# Side-chain swaps in a minibinder against a peptide ABC transporter substrate-binding protein

The target was a peptide ABC transporter substrate-binding protein from Gammaproteobacteria.

Target sequence: MSSIPEKDWKLFRKLQNDLTAKACELIFVKVDELAKNRAGSEHTSYLELYGLIQDEDVKIAEMFNNPTRNNVLLKLVALKSYGVFTDDQFQMFSQETQDRVDSMLELRC

Starting binder sequence: SAKRELEFHLLLLIAEAVQGRPERAKEFVKYAEERGLISKDLAKELQEALSKKISSAEDEEKLFSLFDKMLEAIEKKDLEVALEFFRQ

A model of the two together, with the target as the first chain:
Amino acid sequence: MSSIPEKDWKLFRKLQNDLTAKACELIFVKVDELAKNRAGSEHTSYLELYGLIQDEDVKIAEMFNNPTRNNVLLKLVALKSYGVFTDDQFQMFSQETQDRVDSMLELRC
Amino acid sequence: SAKRELEFHLLLLIAEAVQGRPERAKEFVKYAEERGLISKDLAKELQEALSKKISSAEDEEKLFSLFDKMLEAIEKKDLEVALEFFRQ
């Protein structure tokens, strides 16, 4: 029930470093916004930064820690939910895998 | 299809358990056993696996394997009774 086509697993491994970099960049965009707006509220901004990193690290772990052929479908769901896929990148996966990811996103409450 | 819908729910239960939140998965296993969808022996194996801290790739793989066995057992009995747990 959990496995995906072998070619999709290999595609994930090929894209993994680019997807990791994109996820980290999205986090740094948020860090930049917090840093820009710190004047006059430095302690509050620090607390928000601390919370941001803690919350985002949970998501990073979900997306990238210890990928296996059996868990990679769940990682693709997390990556799609996070918003790191370009449309072109997601469309490179088989239609079967795309459909499974989209259907699981609909069930995620 | 009913089978595909159940697969998605089971995968989400695995994700929750791996993240340290096995409670819904344990509830489903108990429900499935009570309704005769899985054997007492399989339910015991699942409850034991879900009660351990899932910290290694080996722990995860065992959990996926047991859930595959559960899906096969449910498929032979009644997929719609299993789905009722999730449609609440």

All structures and binding outcomes here are predictions, with no experimental measurements behind them.

## Glutamate 7 to isoleucine and phenylalanine 64 to glutamine

Computed binding fell sharply against the starting design, the first reference. Binder Glu7, in helix 1, had touched target Met1, while binder Phe64, in helix 4, had rested against target Ser2, Asn70 and Asn71. No reliable complex emerged. Losing the broad aromatic face may have mattered, but neither swap was isolated.

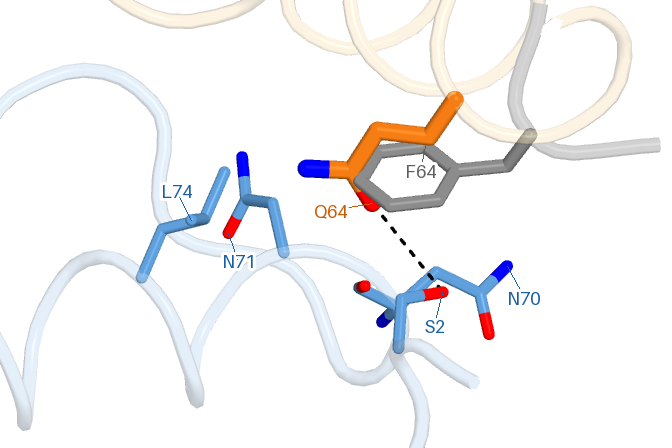
Phenylalanine 64 (old side chain, gray) to glutamine (new, orange), with target Ser2, Asn70, Asn71 and Leu74 in blue. Only one of the repeated predictions is pictured each time, with dashes for its possible hydrogen bonds; some don't hold up in repeat predictions, and the text doesn't count them.

## Glutamate 61 to tyrosine and aspartate 68 to valine

This pair was predicted to diminish binding greatly. In helix 4, binder Glu61 had hydrogen-bonded to target Thr68 and Asn70, and binder Asp68 to the backbone of target Met1. Valine's side chain cannot hydrogen-bond and tyrosine has a different reach, which may explain why the design could not be placed with confidence.

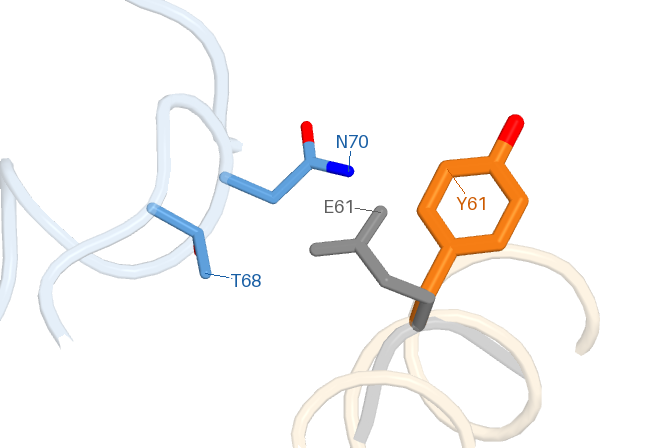
Glutamate 61 to tyrosine, overlaid on the reference pose beside target Thr68 and Asn70.

## Leucine 12 to serine and glutamate 60 to asparagine

Computed binding went far down, and the pose became uncertain. Binder Leu12 had nestled against target Met104, Leu107 and Arg108, and binder Glu60 had hydrogen-bonded to target Asn71. Small, polar serine probably covered that largely oily patch poorly, although either swap could have been responsible.

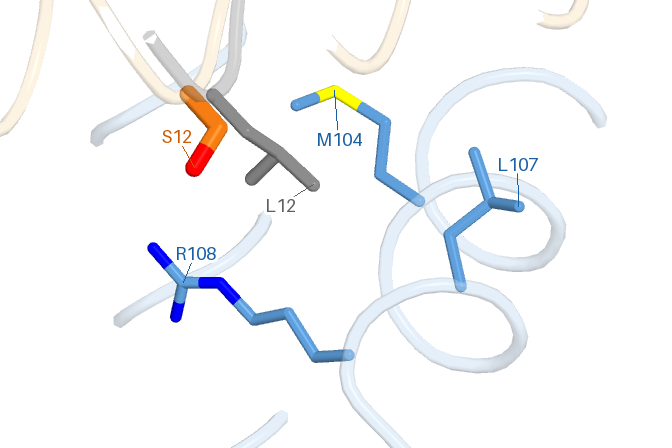
Leucine 12 to serine, with target Met104, Leu107 and Arg108.

## Phenylalanine 8 to tyrosine

This swap was predicted to boost binding, and the design became the reference. Both rings, projecting from binder helix 1, lay against target Arg100, Ser103, Met104 and Leu107. The added hydroxyl may have suited the polar rim of this patch, but the unchanged contacts did not explain the gain.

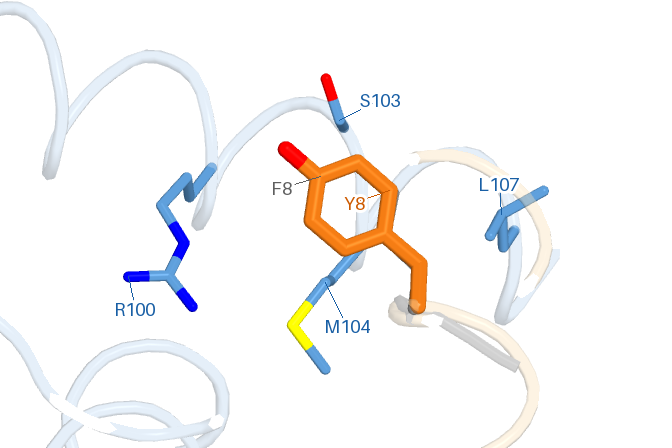
Phenylalanine 8 to tyrosine, with target Arg100, Ser103, Met104 and Leu107.

## Histidine 9 to threonine, leucine 10 to phenylalanine, glutamate 61 to glutamine and phenylalanine 64 to histidine

Together these swaps sent computed binding steeply down. Binder His9 and Leu10 had touched target Leu107 and Met1, respectively, while binder Glu61 and Phe64 had converged on target Asn70. With no trustworthy pose, the loss could not be traced to either helix.

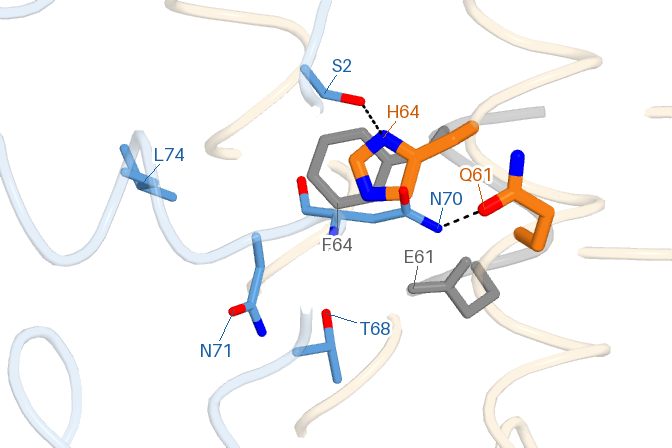
Phenylalanine 64 to histidine and glutamate 61 to glutamine, near target Thr68, Asn70 and Asn71.

## Arginine 4 to tryptophan, glutamate 7 to tyrosine, leucine 11 to tryptophan and glutamate 61 to serine

A large drop in predicted binding followed, with no dependable complex. Removing binder Arg4 eliminated a positive charge near target Arg100, but any benefit was outweighed. Tryptophan may have been too bulky where binder Leu11 had fitted against target Met1, Ser2 and Met104, and serine too short to reach target Thr68 and Asn70.

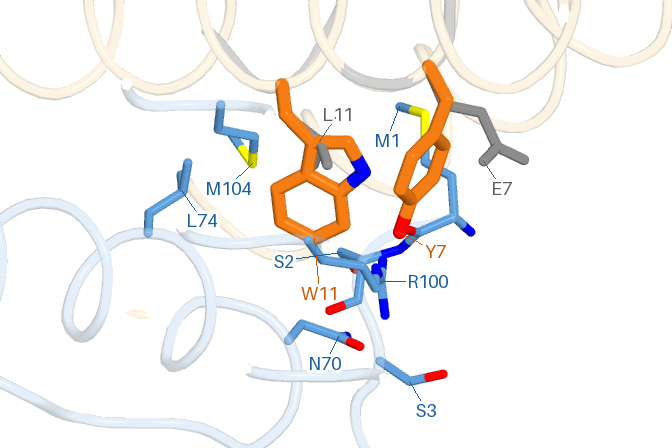
Leucine 11 to tryptophan and glutamate 7 to tyrosine, overlaid on the reference pose near target Met1, Ser2 and Met104.

## Histidine 9 to tryptophan and phenylalanine 64 to asparagine

These swaps were predicted to diminish binding severely. Binder His9 had met target Leu107, and binder Phe64 had spanned target Ser2, Asn70, Asn71 and Leu74. Asparagine offers much less nonpolar surface, a plausible cause, though the new arrangement was too uncertain to interpret.

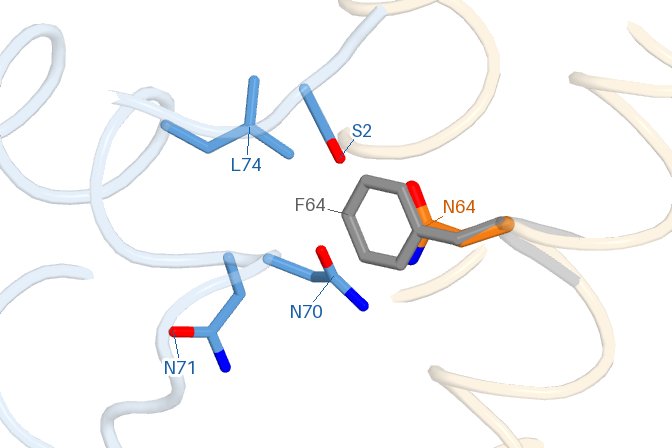
Phenylalanine 64 to asparagine, overlaid on the reference pose beside target Ser2, Asn70, Asn71 and Leu74.

## Tyrosine 8 to leucine

Computed binding held about level, and the reference kept tyrosine. Binder Leu8 still touched target Ser103 and Met104 but no longer reached Arg100 or Leu107. Binder Arg4 also ceased to sit near target Arg100, so reduced repulsion may have offset the smaller footprint.

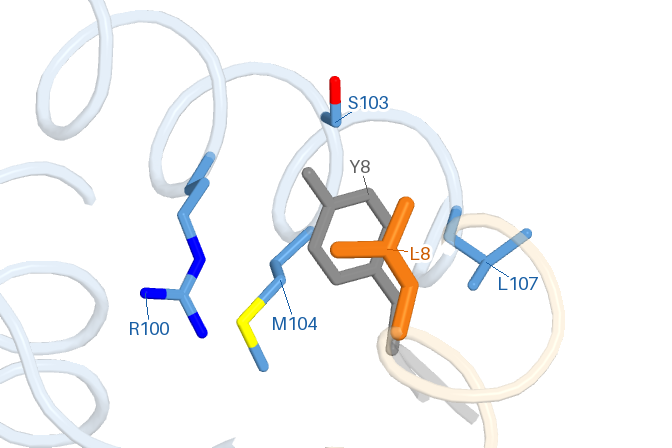
Tyrosine 8 to leucine, with target Arg100, Ser103, Met104 and Leu107.

## Glutamate 7 to tyrosine and leucine 10 to isoleucine

Predicted binding dropped heavily, leaving no credible pose. Both original binder residues had leaned on target Met1. A large ring may have crowded the target's N-terminus, or isoleucine, which branches close to the backbone, may have suited binder helix 1 less well.

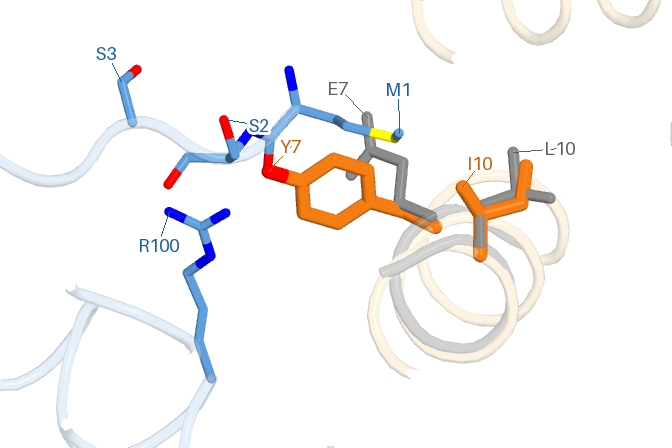
Glutamate 7 to tyrosine and leucine 10 to isoleucine, overlaid on the reference pose near target Met1, Ser2, Ser3 and Arg100.

## Leucine 10 to methionine

This swap left computed binding essentially unchanged and was not carried forward. Binder Met10 touched target Met1 as leucine had, suggesting that a flexible hydrophobic side chain of similar size served equally well.

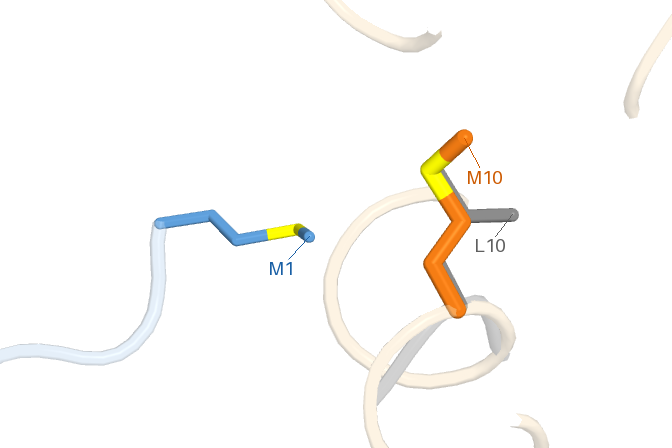
Leucine 10 to methionine, beside target Met1.

## Alanine 57 to proline, lysine 62 to arginine, aspartate 68 to glycine and glutamate 72 to aspartate

Computed binding went up, and all four helix 4 swaps entered the reference. Binder Pro57 rested against target Asn66, whereas alanine had made no lasting contact. Binder Gly68 gave up the hydrogen bond to target Met1, and binder positions 62 and 72 remained without steady partners.

Elsewhere, binder Glu7 gained hydrogen bonds to the side chain and backbone of target Ser2, and binder Glu60 bonded to target Asn66. Binder Leu10 lost contact with target Met1, as did binder Leu11 and Phe64 with target Ser2. The new interactions may have outweighed these losses, but no single swap could be credited.

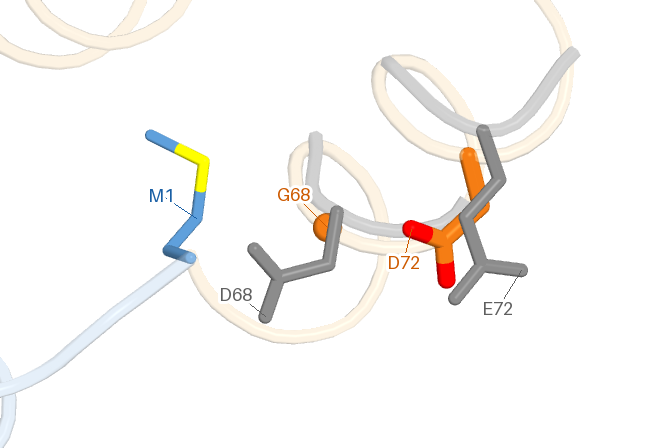
Aspartate 68 to glycine and glutamate 72 to aspartate, with target Met1.

## Histidine 9 to arginine and leucine 11 to isoleucine

The pair was predicted to diminish binding. Binder Arg9 still met target Leu107, and binder Ile11 added target Leu74 to its contacts with Met1 and Met104. Other contacts appeared too, but binder Leu12 parted from target Leu107 and binder Glu60 lost its bond to target Asn66. Added contact apparently did not mean better fit.

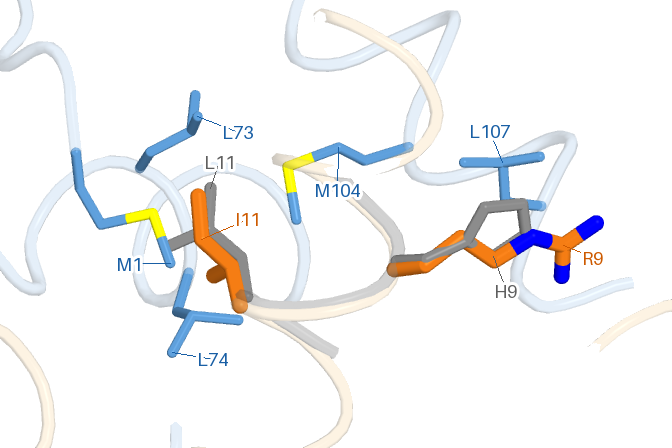
Leucine 11 to isoleucine and histidine 9 to arginine, near target Met1, Leu74, Met104 and Leu107.

## Leucine 12 to methionine, isoleucine 14 to valine, glutamate 61 to aspartate and leucine 71 to serine

Computed binding fell far below the reference. Binder Met12 only grazed target Leu74 and Met104, where leucine had packed against Met104, Leu107 and Arg108. Binder Val14 lost a marginal contact with target Met1, while binder Asp61 and Ser71 kept their predecessors' partners. Binder Glu7 traded its bonds to target Ser2 for a salt bridge with target Arg100. These shifts suggested that helix 1 was less well seated.

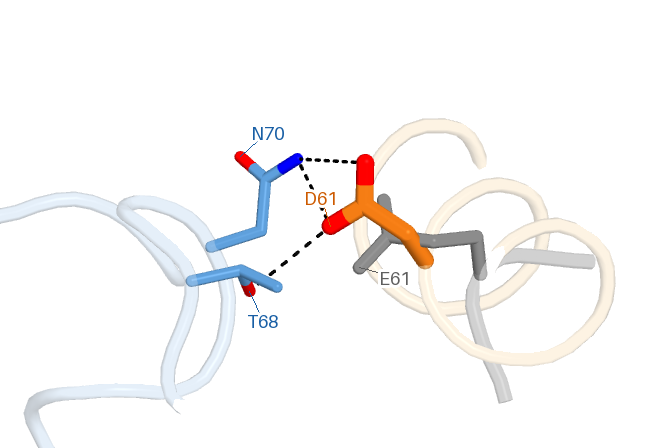
Glutamate 61 to aspartate, with target Thr68 and Asn70.

## Tyrosine 8 to glutamine and leucine 12 to glutamate

This design suffered a large loss of predicted binding and had no convincing placement. Binder Tyr8 and Leu12 had jointly covered target Met104 and Leu107. Burying polar or charged groups there would probably strip away their water without supplying replacement hydrogen bonds.

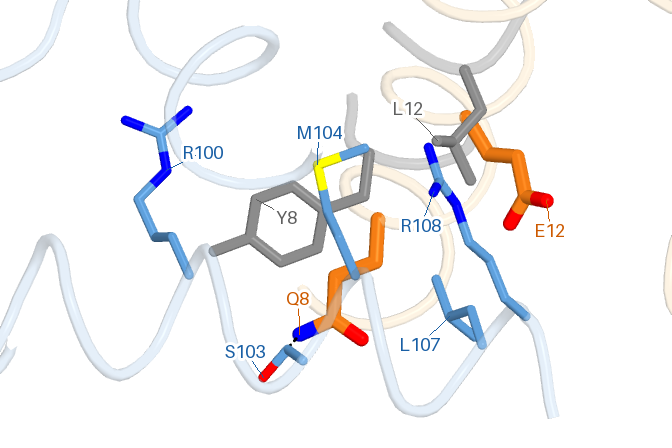
Tyrosine 8 to glutamine and leucine 12 to glutamate, near target Met104, Leu107 and Arg108.

## Tyrosine 8 to isoleucine, histidine 9 to tyrosine, glutamate 27 to alanine and proline 57 to isoleucine

Computed binding went down. Binder Ile8 retained target Met104 and Leu107 but lost Arg100 and Ser103. Binder Tyr9 and Ile57 preserved the earlier contacts, and position 27, in helix 2, had no steady partner. Reduced coverage may have contributed, as may the lost bond between binder Glu60 and target Asn66, although leucine had shown that a smaller residue at position 8 could be tolerated.

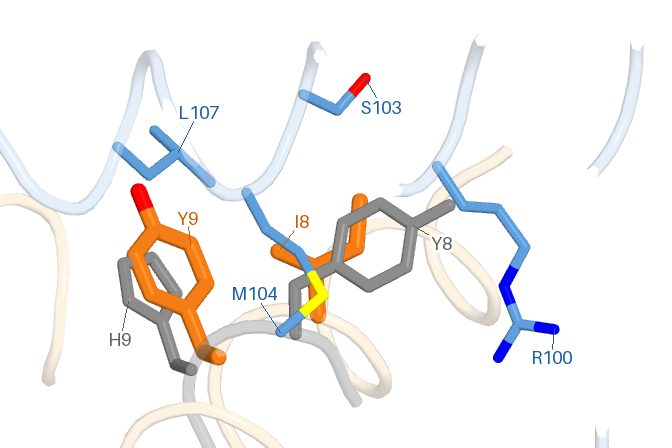
Tyrosine 8 to isoleucine and histidine 9 to tyrosine, with target Arg100, Ser103, Met104 and Leu107.

## Glutamate 7 to tyrosine, glutamate 61 to aspartate, phenylalanine 64 to threonine and leucine 71 to isoleucine

The combination was predicted to diminish binding drastically, and no reliable pose was found. It removed both the binder carboxylate that had bonded to target Ser2 and the ring covering target Asn70 and Asn71. Either loss could have mattered, as could the subtler changes facing target Thr68 and Met1.

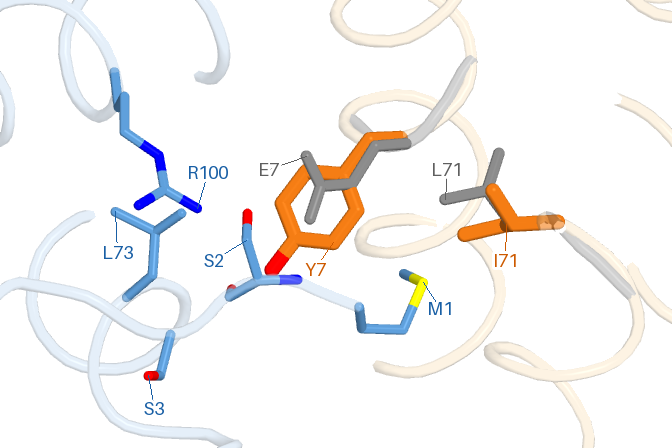
Glutamate 7 to tyrosine and leucine 71 to isoleucine, overlaid on the reference pose near target Met1, Ser2 and Arg100.

## Tyrosine 8 to arginine, leucine 11 to glutamate, leucine 12 to valine and isoleucine 14 to valine

Computed binding plunged, and the binder's position became uncertain. Binder Tyr8, Leu11 and Leu12 had surrounded target Met104, while binder Ile14 had merely brushed target Met1. Two new charges and a shorter side chain probably dismantled the hydrophobic cluster around Met104.

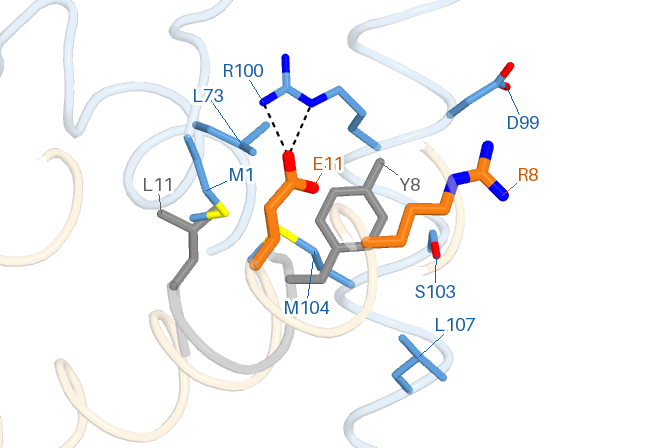
Leucine 11 to glutamate and tyrosine 8 to arginine, near target Met1, Arg100, Met104 and Leu107.

## Alanine 15 to glycine and serine 55 to isoleucine

These swaps were predicted to boost binding, and both joined the reference. Without alanine's methyl group, binder Gly15 only skimmed target Leu74, while binder position 55, in a loop, made no steady contact before or after. Binder Gln19 gained packing against target Glu62. Glycine may have let helix 1 settle closer there, but the swaps were not tested separately.

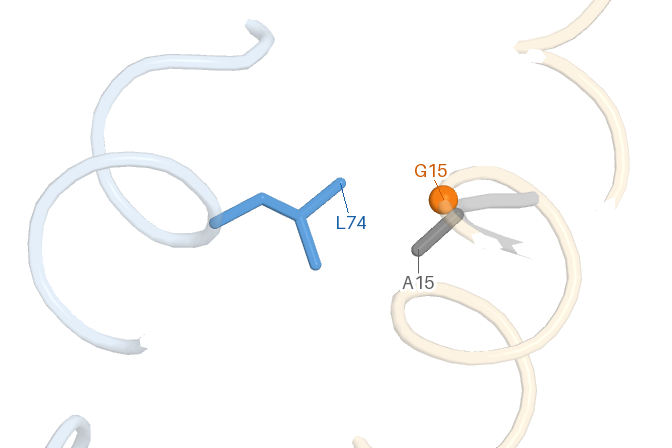
Alanine 15 to glycine, beside target Leu74.

## Leucine 11 to isoleucine and phenylalanine 67 to tyrosine

Computed binding declined, so the reference stood. Binder Ile11 again added target Leu74, and binder Tyr67, like phenylalanine, scarcely reached target Met1. The contacts did not explain the decline, although both designs containing Ile11 had lost ground, hinting that leucine's shape fitted better.

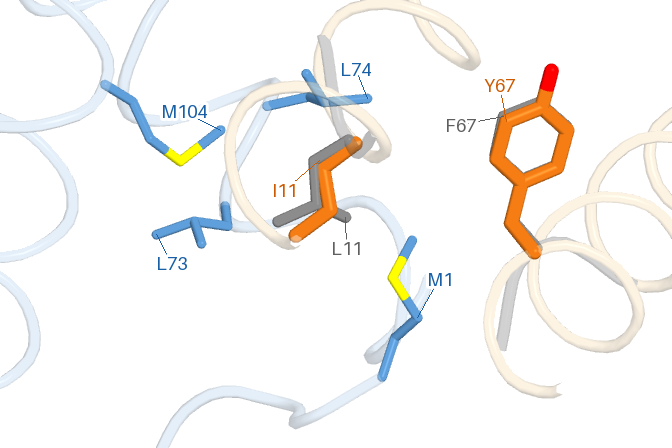
Leucine 11 to isoleucine and phenylalanine 67 to tyrosine, with target Met1, Leu73, Leu74 and Met104.

## The swaps carried forward

The best design combined Tyr8, Gly15, Ile55, Pro57, Arg62, Gly68 and Asp72. Its computed binding was far above that of the start, and its interface was predicted with confidence.

Final binder sequence: SAKRELEYHLLLLIGEAVQGRPERAKEFVKYAEERGLISKDLAKELQEALSKKIISPEDEERLFSLFGKMLDAIEKKDLEVALEFFRQ

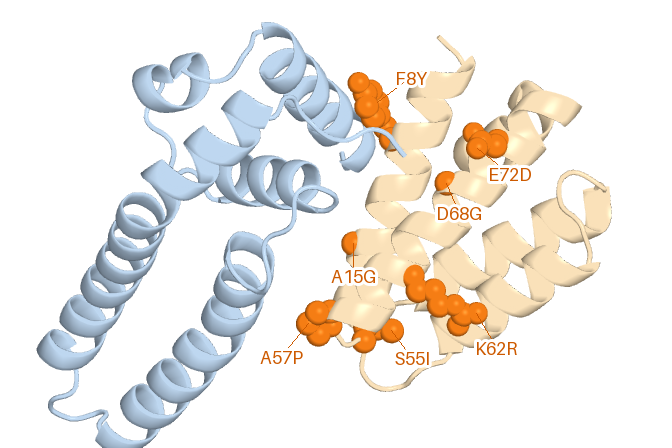
The final complex, with the target pale blue, the binder pale orange and side chains that differ from the start as orange spheres.

On binder helix 1, the predictions favored a hydrophobic face around target Met104: tyrosine at position 8, with leucine a near equivalent, and leucines at 11 and 12. Beside it, they favored binder Glu7 bonding to target Ser2, with binder His9 meeting target Leu107 and binder Gln19 bonding to target Glu62.

On helix 4, they favored binder Glu60 and Glu61 as hydrogen-bond partners for target Asn66, Thr68, Asn70 and Asn71, flanked by packing from binder Pro57 and the aromatic Phe64.

The predictions disfavored designs with charged or small polar residues at binder positions 8, 11 or 12, altered shapes at 11 or 12, or replacements for Glu7, Glu61 or Phe64. Because those swaps always came in combination, the evidence was firmer for preserving each patch than for any single residue.